The surface this nanobody covered on its target, a MoaD/ThiS family protein from Candidatus Abyssubacteria, took in a helical face mixing acidic and hydrophobic side chains, the loop that follows it, and part of the N-terminal tail. All structures and binding effects described here were computed, not measured.

Target sequence: MEFPLYGQSAGSPVKDSNDMPNVKVRYLGAFADSVPSKEETCSFTARSLGALLDQLLERNGERFRSLMINPETGNLRSGTTLLVNGQRRDLDHELSDGDEITLLTPVAGGNTS

Starting nanobody: QVKLEESGGGLVQAGGSLRLSCAASGRTASLQDMGWFRQTPGKERELVAAINLVNGRTHYADSVKGRFTISRDNAKSTVYLQMNSLKPEDTAVYYCAAESFFSGEVYWGPGTQVTVSS

The predicted pose of the binder on its target:
């Protein structure tokens, strides 16, 4: 458990709220059962895939959260596949307007560690 | 965004105790960990204690083990640092910090001064 060495408490939000990208989020497999709609359009204050997912944790309920976070380790579950326009991307990937984000689990139920 | 606000700092004599509080507001569901760093003039900020907000596991710097205790109240989005058996070398500005799950963004409070007199 560690913190980055750099940063200030003021945060660094995305500046252009009027031009915030709209992305489509698709929830597949167990994720689809954790949300009201398997597709949604999402706008956000930061342009990275990671910042979007932080926003989704706030928007969605405990069923969604339990698929993403391992309660034993207190860290993100391994094995969730994140696609941007069909391609796997890292959390620092910058999103563009019209991008399609797909969340899917690698196994049925997503309960294995 | 997440905003952090510390309280509880001040002046205390060696051997005394203080309790720091850090309240988080805003997008707190995205937070993985919270903790305390401290900094003295001319030195880099050092980790003092951290707590995982999901499972409550803690970590302490060797210099404070057995004297400081970090705890949480998730319902209030607040963490606490109980500082006992304070020494003059504990004098520093104490900063609350929080780290998000996905982006790894670290949020910092403005800091609170702790001064331990001999």
């Amino acid at each position: 458990m560690e913190f980055p060495l750099y940063g200030q408490s003021a945060g660094s939000p995305v500046k252009d709220s009027n031009d915030m990208p709209n992305v489509k989020v698709r929830y597949l497999g167990a994720f689809a059962d954790s949300v009201p709609s398997k597709e949604e359009t999402c706008s956000f204050t930061a342009r990275s895939l990671g910042a979007l997912l932080d926003q989704l944790l706030e928007r969605n309920g405990e069923r969604f959260r339990s698929l993403m976070i391992n309660p034993e380790t207190g860290n993100l579950r391994s094995g969730t596949t994140l696609l941007v326009n069909g391609q796997r991307r890292d959390l620092d990937h910058e999103l563009s307007d019209g991008d399609e984000i797909t969340l899917l689990t690698p196994v049925a139920g997503g309960n294995t560690s | 965004q997440v905003k952090l606000e510390e309280s509880g700092g001040g002046l205390v004599q060696a051997g005394g105790s203080l309790r720091l509080s850090c309240a988080a507001s805003g997008r707190t569901a995205s937070l993985q960990d919270m903790g305390w760093f401290r900094q003295t003039p001319g030195k880099e900020r050092e980790l003092v204690a951290a707590i995982n907000l999901v499972n409550g596991r803690t970590h302490y710097a060797d210099s404070v083990k057995g004297r400081f205790t970090i705890s949480r109240d998730n319902a209030k989005s607040t963490v606490y640092l109980q500082m006992n058996s304070l020494k003059p070398e504990d004098t520093a500005v104490y900063y609350c910090a929080a780290e998000s799950f996905f982006s790894g963004e670290v949020y910092w409070g403005p800091g609170t001064q702790v001064t331990v007199s001999s």

Numbering runs sequentially along each chain, with no antibody scheme. At the start, the binder's CDR1 lay against target Asp54, Glu58 and Arg65, CDR2 met the target loop from Ile69 to Gly74, and CDR3 covered the area around target Asp54 and Leu57. Each variant was made from, and compared with, the best design so far, which I'll call the parent.

The variant with Gly26Leu and Phe102Asn was predicted to bind far less strongly. In the parent, Gly26 only grazed target Glu58, whereas Phe102 sat among target Leu53, Leu57, Met68, Leu76 and Leu91. The variant could not be placed reliably on the target. A small polar amide in that greasy pocket was the obvious suspect, although this pair alone could not separate the changes.

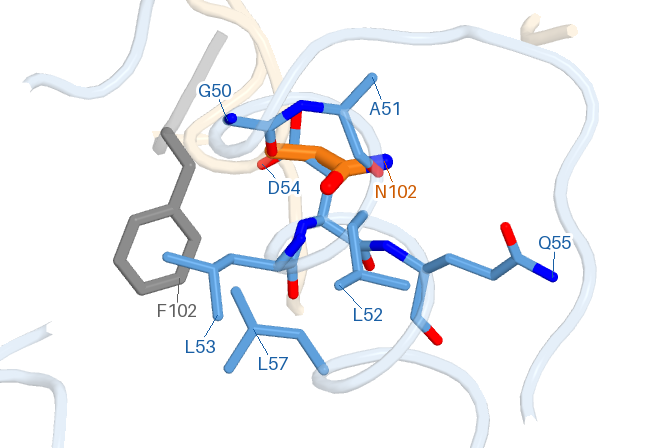
Phe102Asn laid onto the parent's pose, with the old side chain gray, the new one orange, and target residues including Leu53, Asp54 and Leu57 blue. Each close-up shows one of several predicted models, with close polar atoms joined by dashes; a bond that most other predictions lack is treated as absent in the text.

Asp33Tyr, in CDR1, made no appreciable difference to predicted binding. The tyrosine rested against target Phe3, which the aspartate had hardly reached, but hydrogen bonds from binder Asn52 to target Gly74 and from binder Ser100 to target Asp54 disappeared. Gain and loss may have cancelled, and the parent stayed.

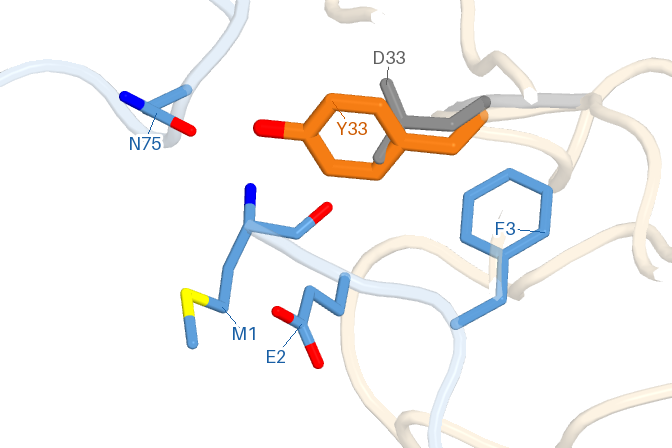
Asp33Tyr with target Met1, Glu2, Phe3 and Asn75.

Val54Leu was evaluated for its effect on binding, and the computed call was unfavorable. This CDR2 valine had fitted against target Ile69, Pro71 and Gly74, while leucine only skimmed them. Binder Asn52 and Asn55 lost hydrogen bonds to that loop's backbone, though binder Arg57 gained a salt bridge to target Glu2. The shorter, beta-branched valine probably let the loops sit closer.

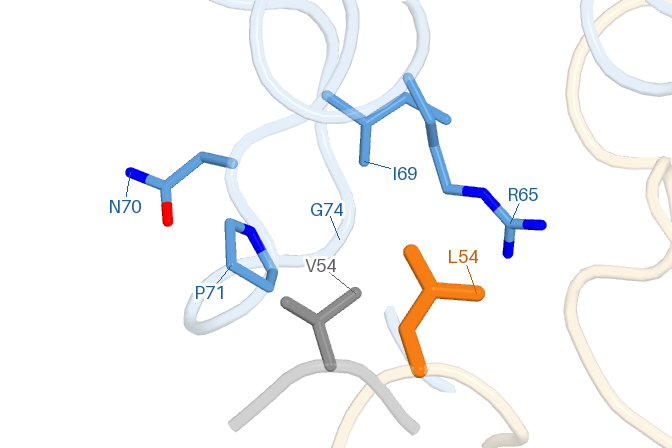
Val54Leu beside target Ile69, Pro71 and Gly74.

For the binder carrying Phe102Asn alone, the modelled association was heavily disfavored relative to the parent. Again no dependable pose emerged, so this CDR3 change sufficed for a collapse without Gly26Leu. Asparagine presumably could not replace the ring's burial among the target's leucines and Met68.

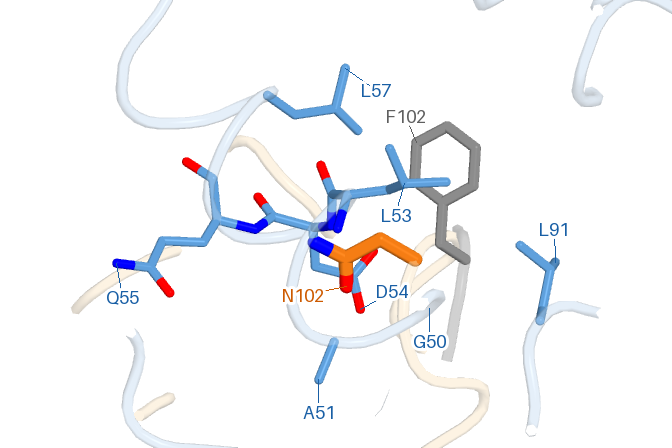
Phe102Asn laid onto the parent's pose near target Leu53, Asp54, Leu57 and Leu91.

The variant with Asp33Thr and Glu105Val was expected to bind about as strongly as the parent, and was not kept. Position 33 gave up its faint contact with target Phe3, and position 105 had no consistent partner before or after. Binder Ala50 also left target Phe3 and binder Asn52 left target Gly74, suggesting that those contacts were dispensable here.

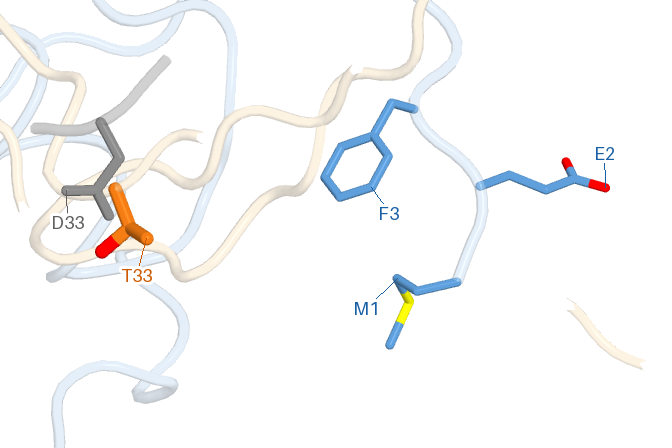
Asp33Thr with target Met1, Glu2 and Phe3.

Ala98Lys severely impaired predicted binding. Neither side chain at this spot near the base of CDR3 held a lasting target contact. Elsewhere, binder Ser30 gained hydrogen bonds to target Glu58, while binder Arg27 and Asn52 lost contacts, which hardly explains so large a drop. A long charged residue may have disturbed the way CDR3 folded against the nanobody.

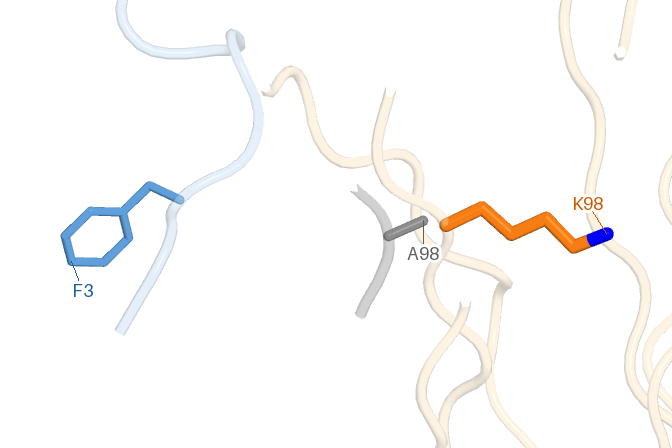
Ala98Lys with target Phe3.

For Glu99Arg, also in CDR3, the computed call on binding was favorable, and it became the parent. Glutamate had leaned on target Pro4, whereas arginine lay against target Met1 and Phe3. Binder Gln1 gained a hydrogen bond to target Thr45, and binder Ser100 lost its bond to target Asp54. Arginine's long chain and flat guanidinium suit aromatic neighbors, and reversing the charge plausibly helped near an acidic surface.

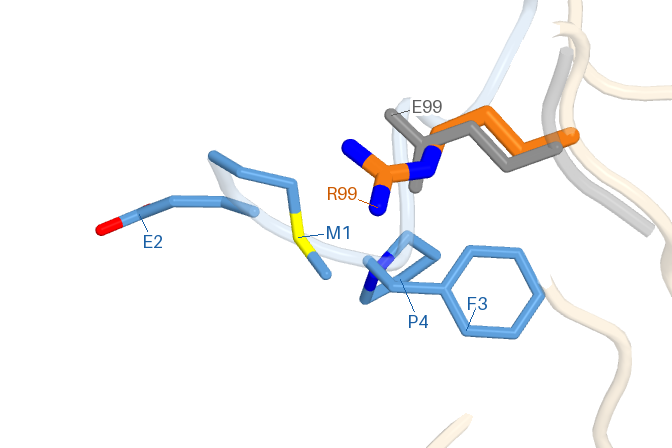
Glu99Arg alongside target Met1, Glu2, Phe3 and Pro4.

With Asp33Met and Phe101Trp, predicted association was disfavored relative to this new parent. Methionine added target Met1 to the existing Phe3 contact, and tryptophan added target Gly74 to Leu57, Ile69, Asn75 and Leu76. However, binder Gln32 lost its hydrogen bonds to target Gly74 and Asn75. The larger ring may have displaced it, but neither change was tested alone.

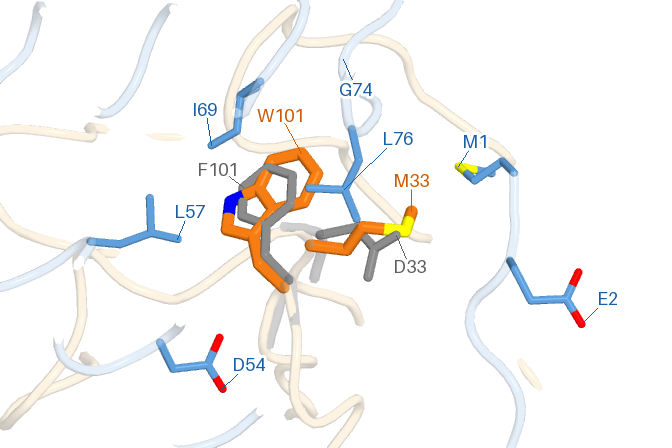
Phe101Trp and Asp33Met with target residues including Met1, Leu57, Ile69 and Gly74.

The variant combining Gly35Phe and Asn52Thr was modelled as binding less strongly. The new phenylalanine pressed on target Phe3, which glycine had scarcely met, but binder Asp33 and Phe37 lost their hold on that ring. Threonine also dropped the asparagine's hydrogen bond to the backbone of target Gly74. Either crowding around Phe3 or the altered CDR2 could have been responsible.

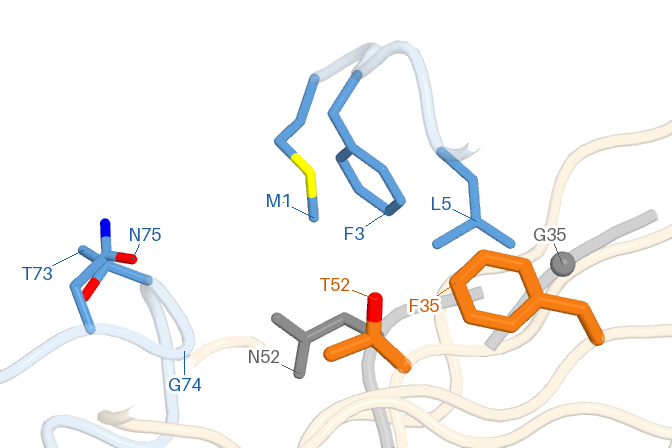
Asn52Thr and Gly35Phe with target residues including Phe3, Leu5, Thr73 and Gly74.

Glu105Gly weakened predicted binding. Neither residue engaged the target steadily. The hydrogen bond from binder Gln1 to target Thr45 went and that from binder Ser100 to target Asp54 returned, so the contacts offered no clear explanation.

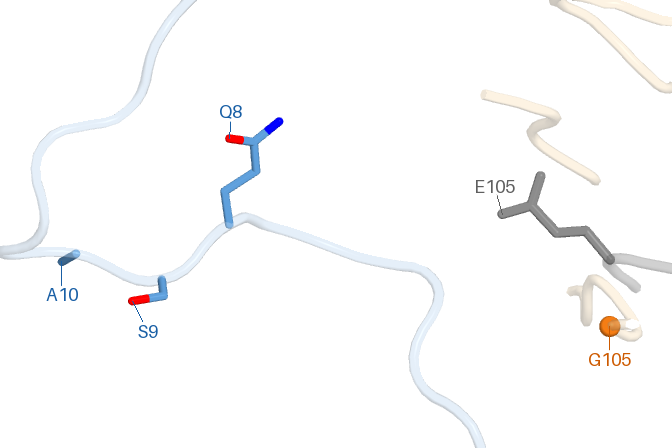
Glu105Gly with target Gln8, Ser9 and Ala10.

Phe102Ile drew a strongly unfavorable binding prediction. Where phenylalanine had nestled among target Leu53, Leu57, Met68 and Leu91, isoleucine left the complex without a trustworthy arrangement. Taken with the asparagine result, this suggested that hydrophobicity was not enough and that the pocket needed the ring's reach and flat shape.

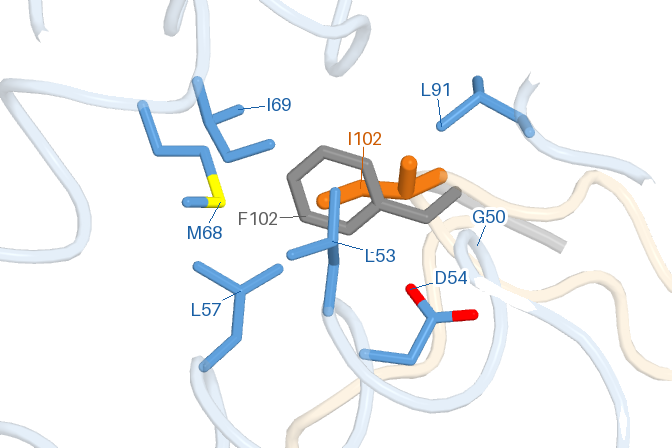
Phe102Ile with target residues including Leu53, Leu57, Met68 and Leu91.

For the binder carrying Ser100Lys, computed association was favored over the parent, and the change was carried forward with Glu99Arg. Serine had only brushed target Asp54, while lysine lay along it. The pose shifted, bringing binder Ser30 against target Leu57 and into hydrogen bonds with target Glu58, although some contacts went, including binder Phe101 with target Leu76. Positive charge beside the acidic helix and closer seating of CDR1 may both have contributed.

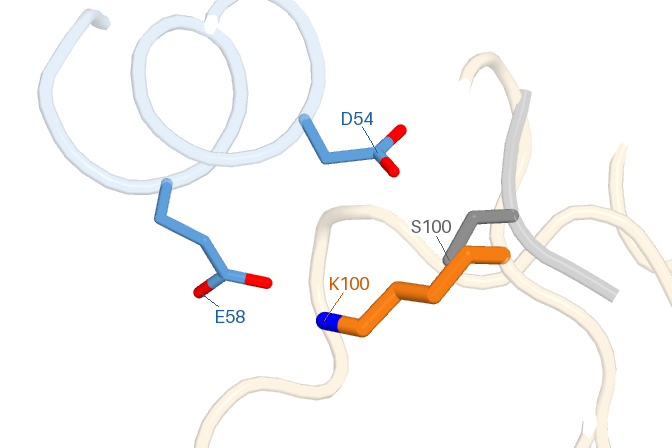
Ser100Lys with target Asp54 and Glu58.

The variant with Ala98Lys and Gly104Met was predicted to bind much less strongly. Neither position had had a regular target partner. Afterwards lysine just reached target Phe3, methionine found nothing, and binder Phe101 lost contact with target Gly74. Since Ala98Lys had been very damaging alone, it was the likelier cause, and the effect of methionine remained unknown.

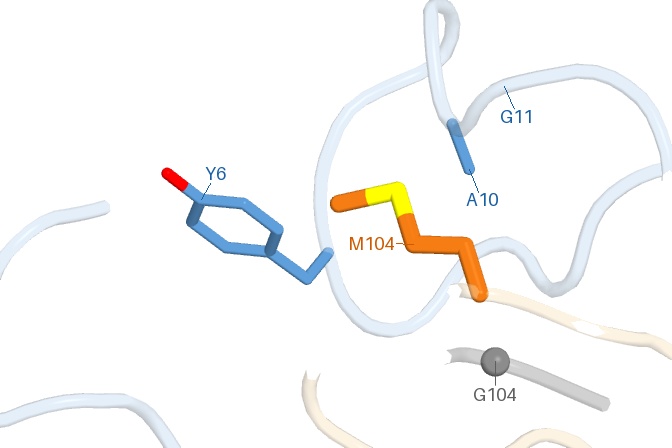
Gly104Met with target Tyr6, Ala10 and Gly11.

Phe101Tyr impaired modelled binding. The ring kept target Leu57 and Ile69 but lost Gly74 and Asn75, while binder Phe102 picked up target Ile69. An added hydroxyl needs both room and a polar partner, and this site may have lacked them. A tight fit would also agree with the earlier tryptophan-containing variant.

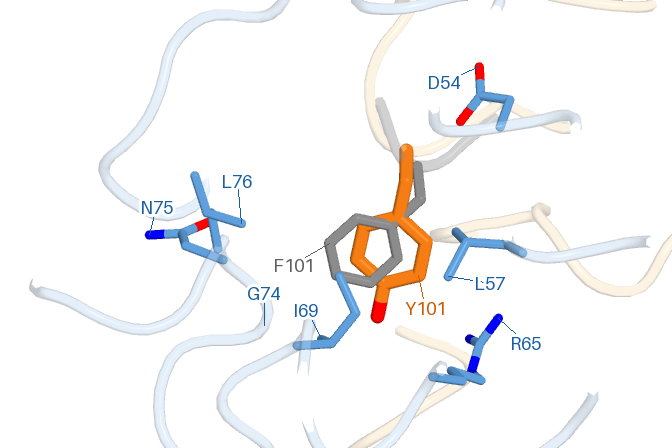
Phe101Tyr among target residues including Leu57, Ile69, Gly74 and Asn75.

Gly104Arg and Glu105Gly were evaluated together, and the predicted effect on binding was favorable, so both entered the parent. Neither position had been in steady contact before. Now Arg104 formed a salt bridge with target Asp92, and Gly105 lightly met target Gly11. Binder Phe101 traded target Gly74 for Arg65, and binder Phe102 gained target Ile69. Because Glu105Gly alone had hurt an earlier parent, the salt bridge was the more plausible source of the gain. Arginine was never tried alone, however, and a flexible neighbor may have helped it reach.

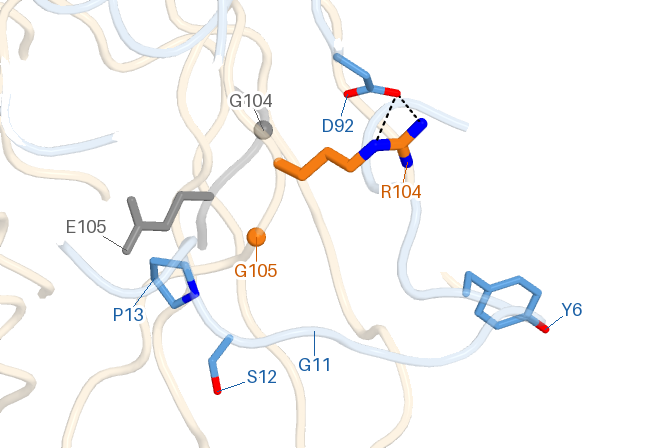
Gly104Arg and Glu105Gly with target residues including Tyr6, Gly11 and Asp92.

With Leu31Glu in CDR1, association was computed to be less favorable than for the parent. Both side chains made only glancing contact with target Arg65, so no salt bridge formed there. Target Glu58 gained salt bridges to binder Arg27 and Lys100 but lost its hydrogen bonds to the backbone of binder Thr28 and Ala29. Those backbone bonds may have been worth more than the new ion pairs.

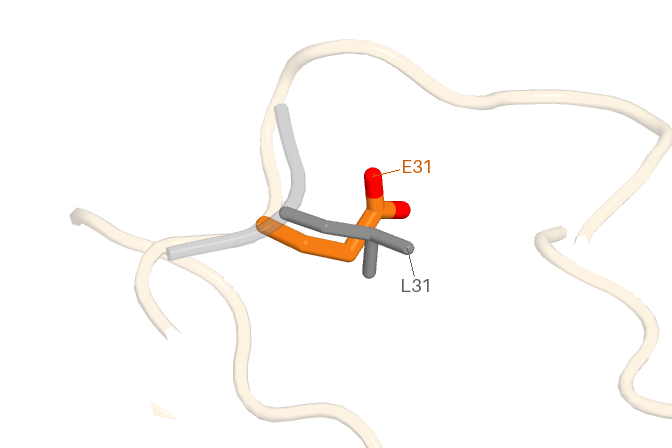
Leu31Glu, with no target residue near enough to be drawn.

The Asn52Asp variant was expected to bind about as strongly as the parent, which was retained. By this stage Asn52 only skirted target Thr73 and Gly74, and aspartate did the same. Such a marginal contact apparently tolerated a charged residue of similar shape.

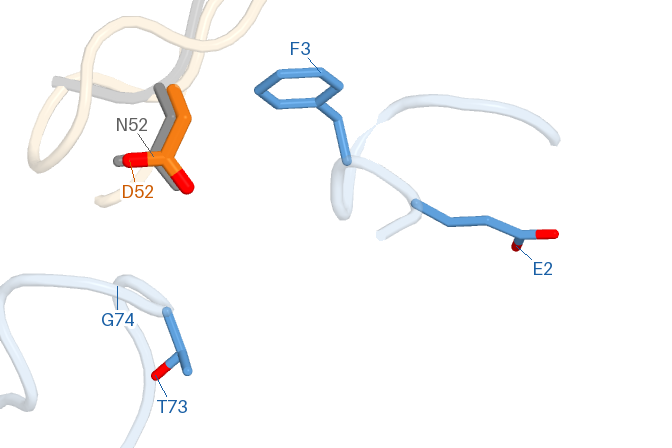
Asn52Asp with target Glu2, Phe3, Thr73 and Gly74.

Ala29Thr left predicted binding essentially unchanged and was not adopted. The backbone hydrogen bonds to target Glu58 and Arg65 persisted, and threonine swapped alanine's packing against Glu58 for a side-chain hydrogen bond. This position seemed to work mainly through its backbone.

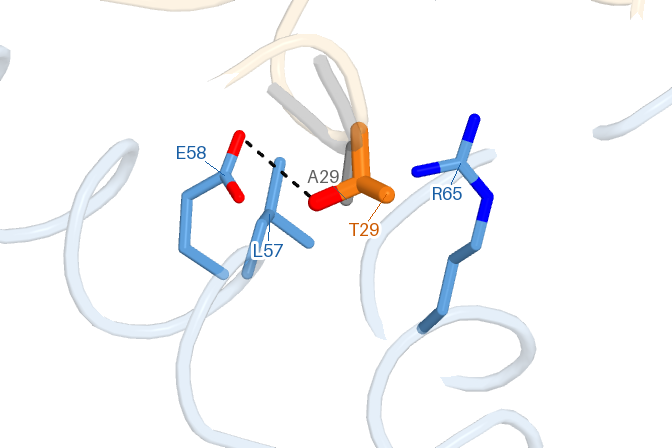
Ala29Thr with target Leu57, Glu58 and Arg65.

The best design overall carried Glu99Arg, Ser100Lys, Gly104Arg and Glu105Gly, all in CDR3. It was predicted to bind far better than the starting nanobody, and its interface was modelled with confidence.

Final sequence: QVKLEESGGGLVQAGGSLRLSCAASGRTASLQDMGWFRQTPGKERELVAAINLVNGRTHYADSVKGRFTISRDNAKSTVYLQMNSLKPEDTAVYYCAARKFFSRGVYWGPGTQVTVSS

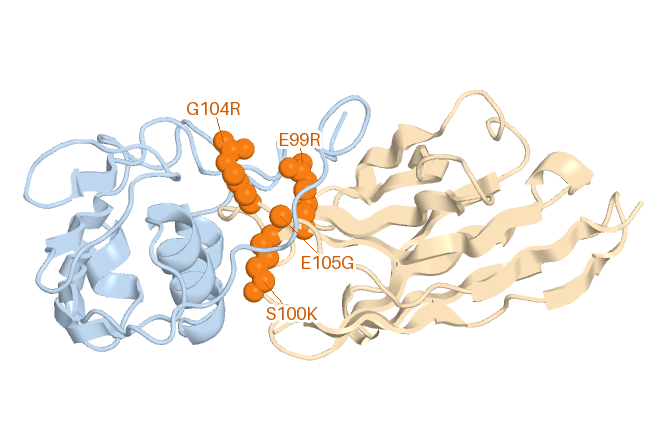
The whole final complex, with the target pale blue, the binder pale orange, and side chains that differ from the start as orange spheres.

For this target, the predictions favored an aromatic CDR3 tip flanked by positive charge. Binder position 102 wanted phenylalanine in the pocket lined by target Leu53, Leu57, Met68, Leu76 and Leu91, and position 101 did best with phenylalanine against target Leu57 and Ile69. Around them, the preferred binder had long basic side chains: Arg99 on the target's tail at Glu2 to Pro4, Lys100 beside target Asp54, and Arg104, accompanied by Gly105, paired with target Asp92. It also kept backbone hydrogen bonds from CDR3 to target Asp54 and from CDR1 to target Glu58 and Arg65, with a compact Val54 and a hydrogen-bonding Gln32 against the target's loop.

The predictions argued most strongly against giving up the ring at binder position 102 or replacing the small Ala98 with lysine. They also disfavored enlarging binder Phe101 or Val54, putting glutamate at position 31, and introducing Gly105 on its own. Binder positions 29, 33 and 52 tolerated some changes without benefit. Several variants gained a contact and still fared worse, so judge each new contact together with whatever it displaces.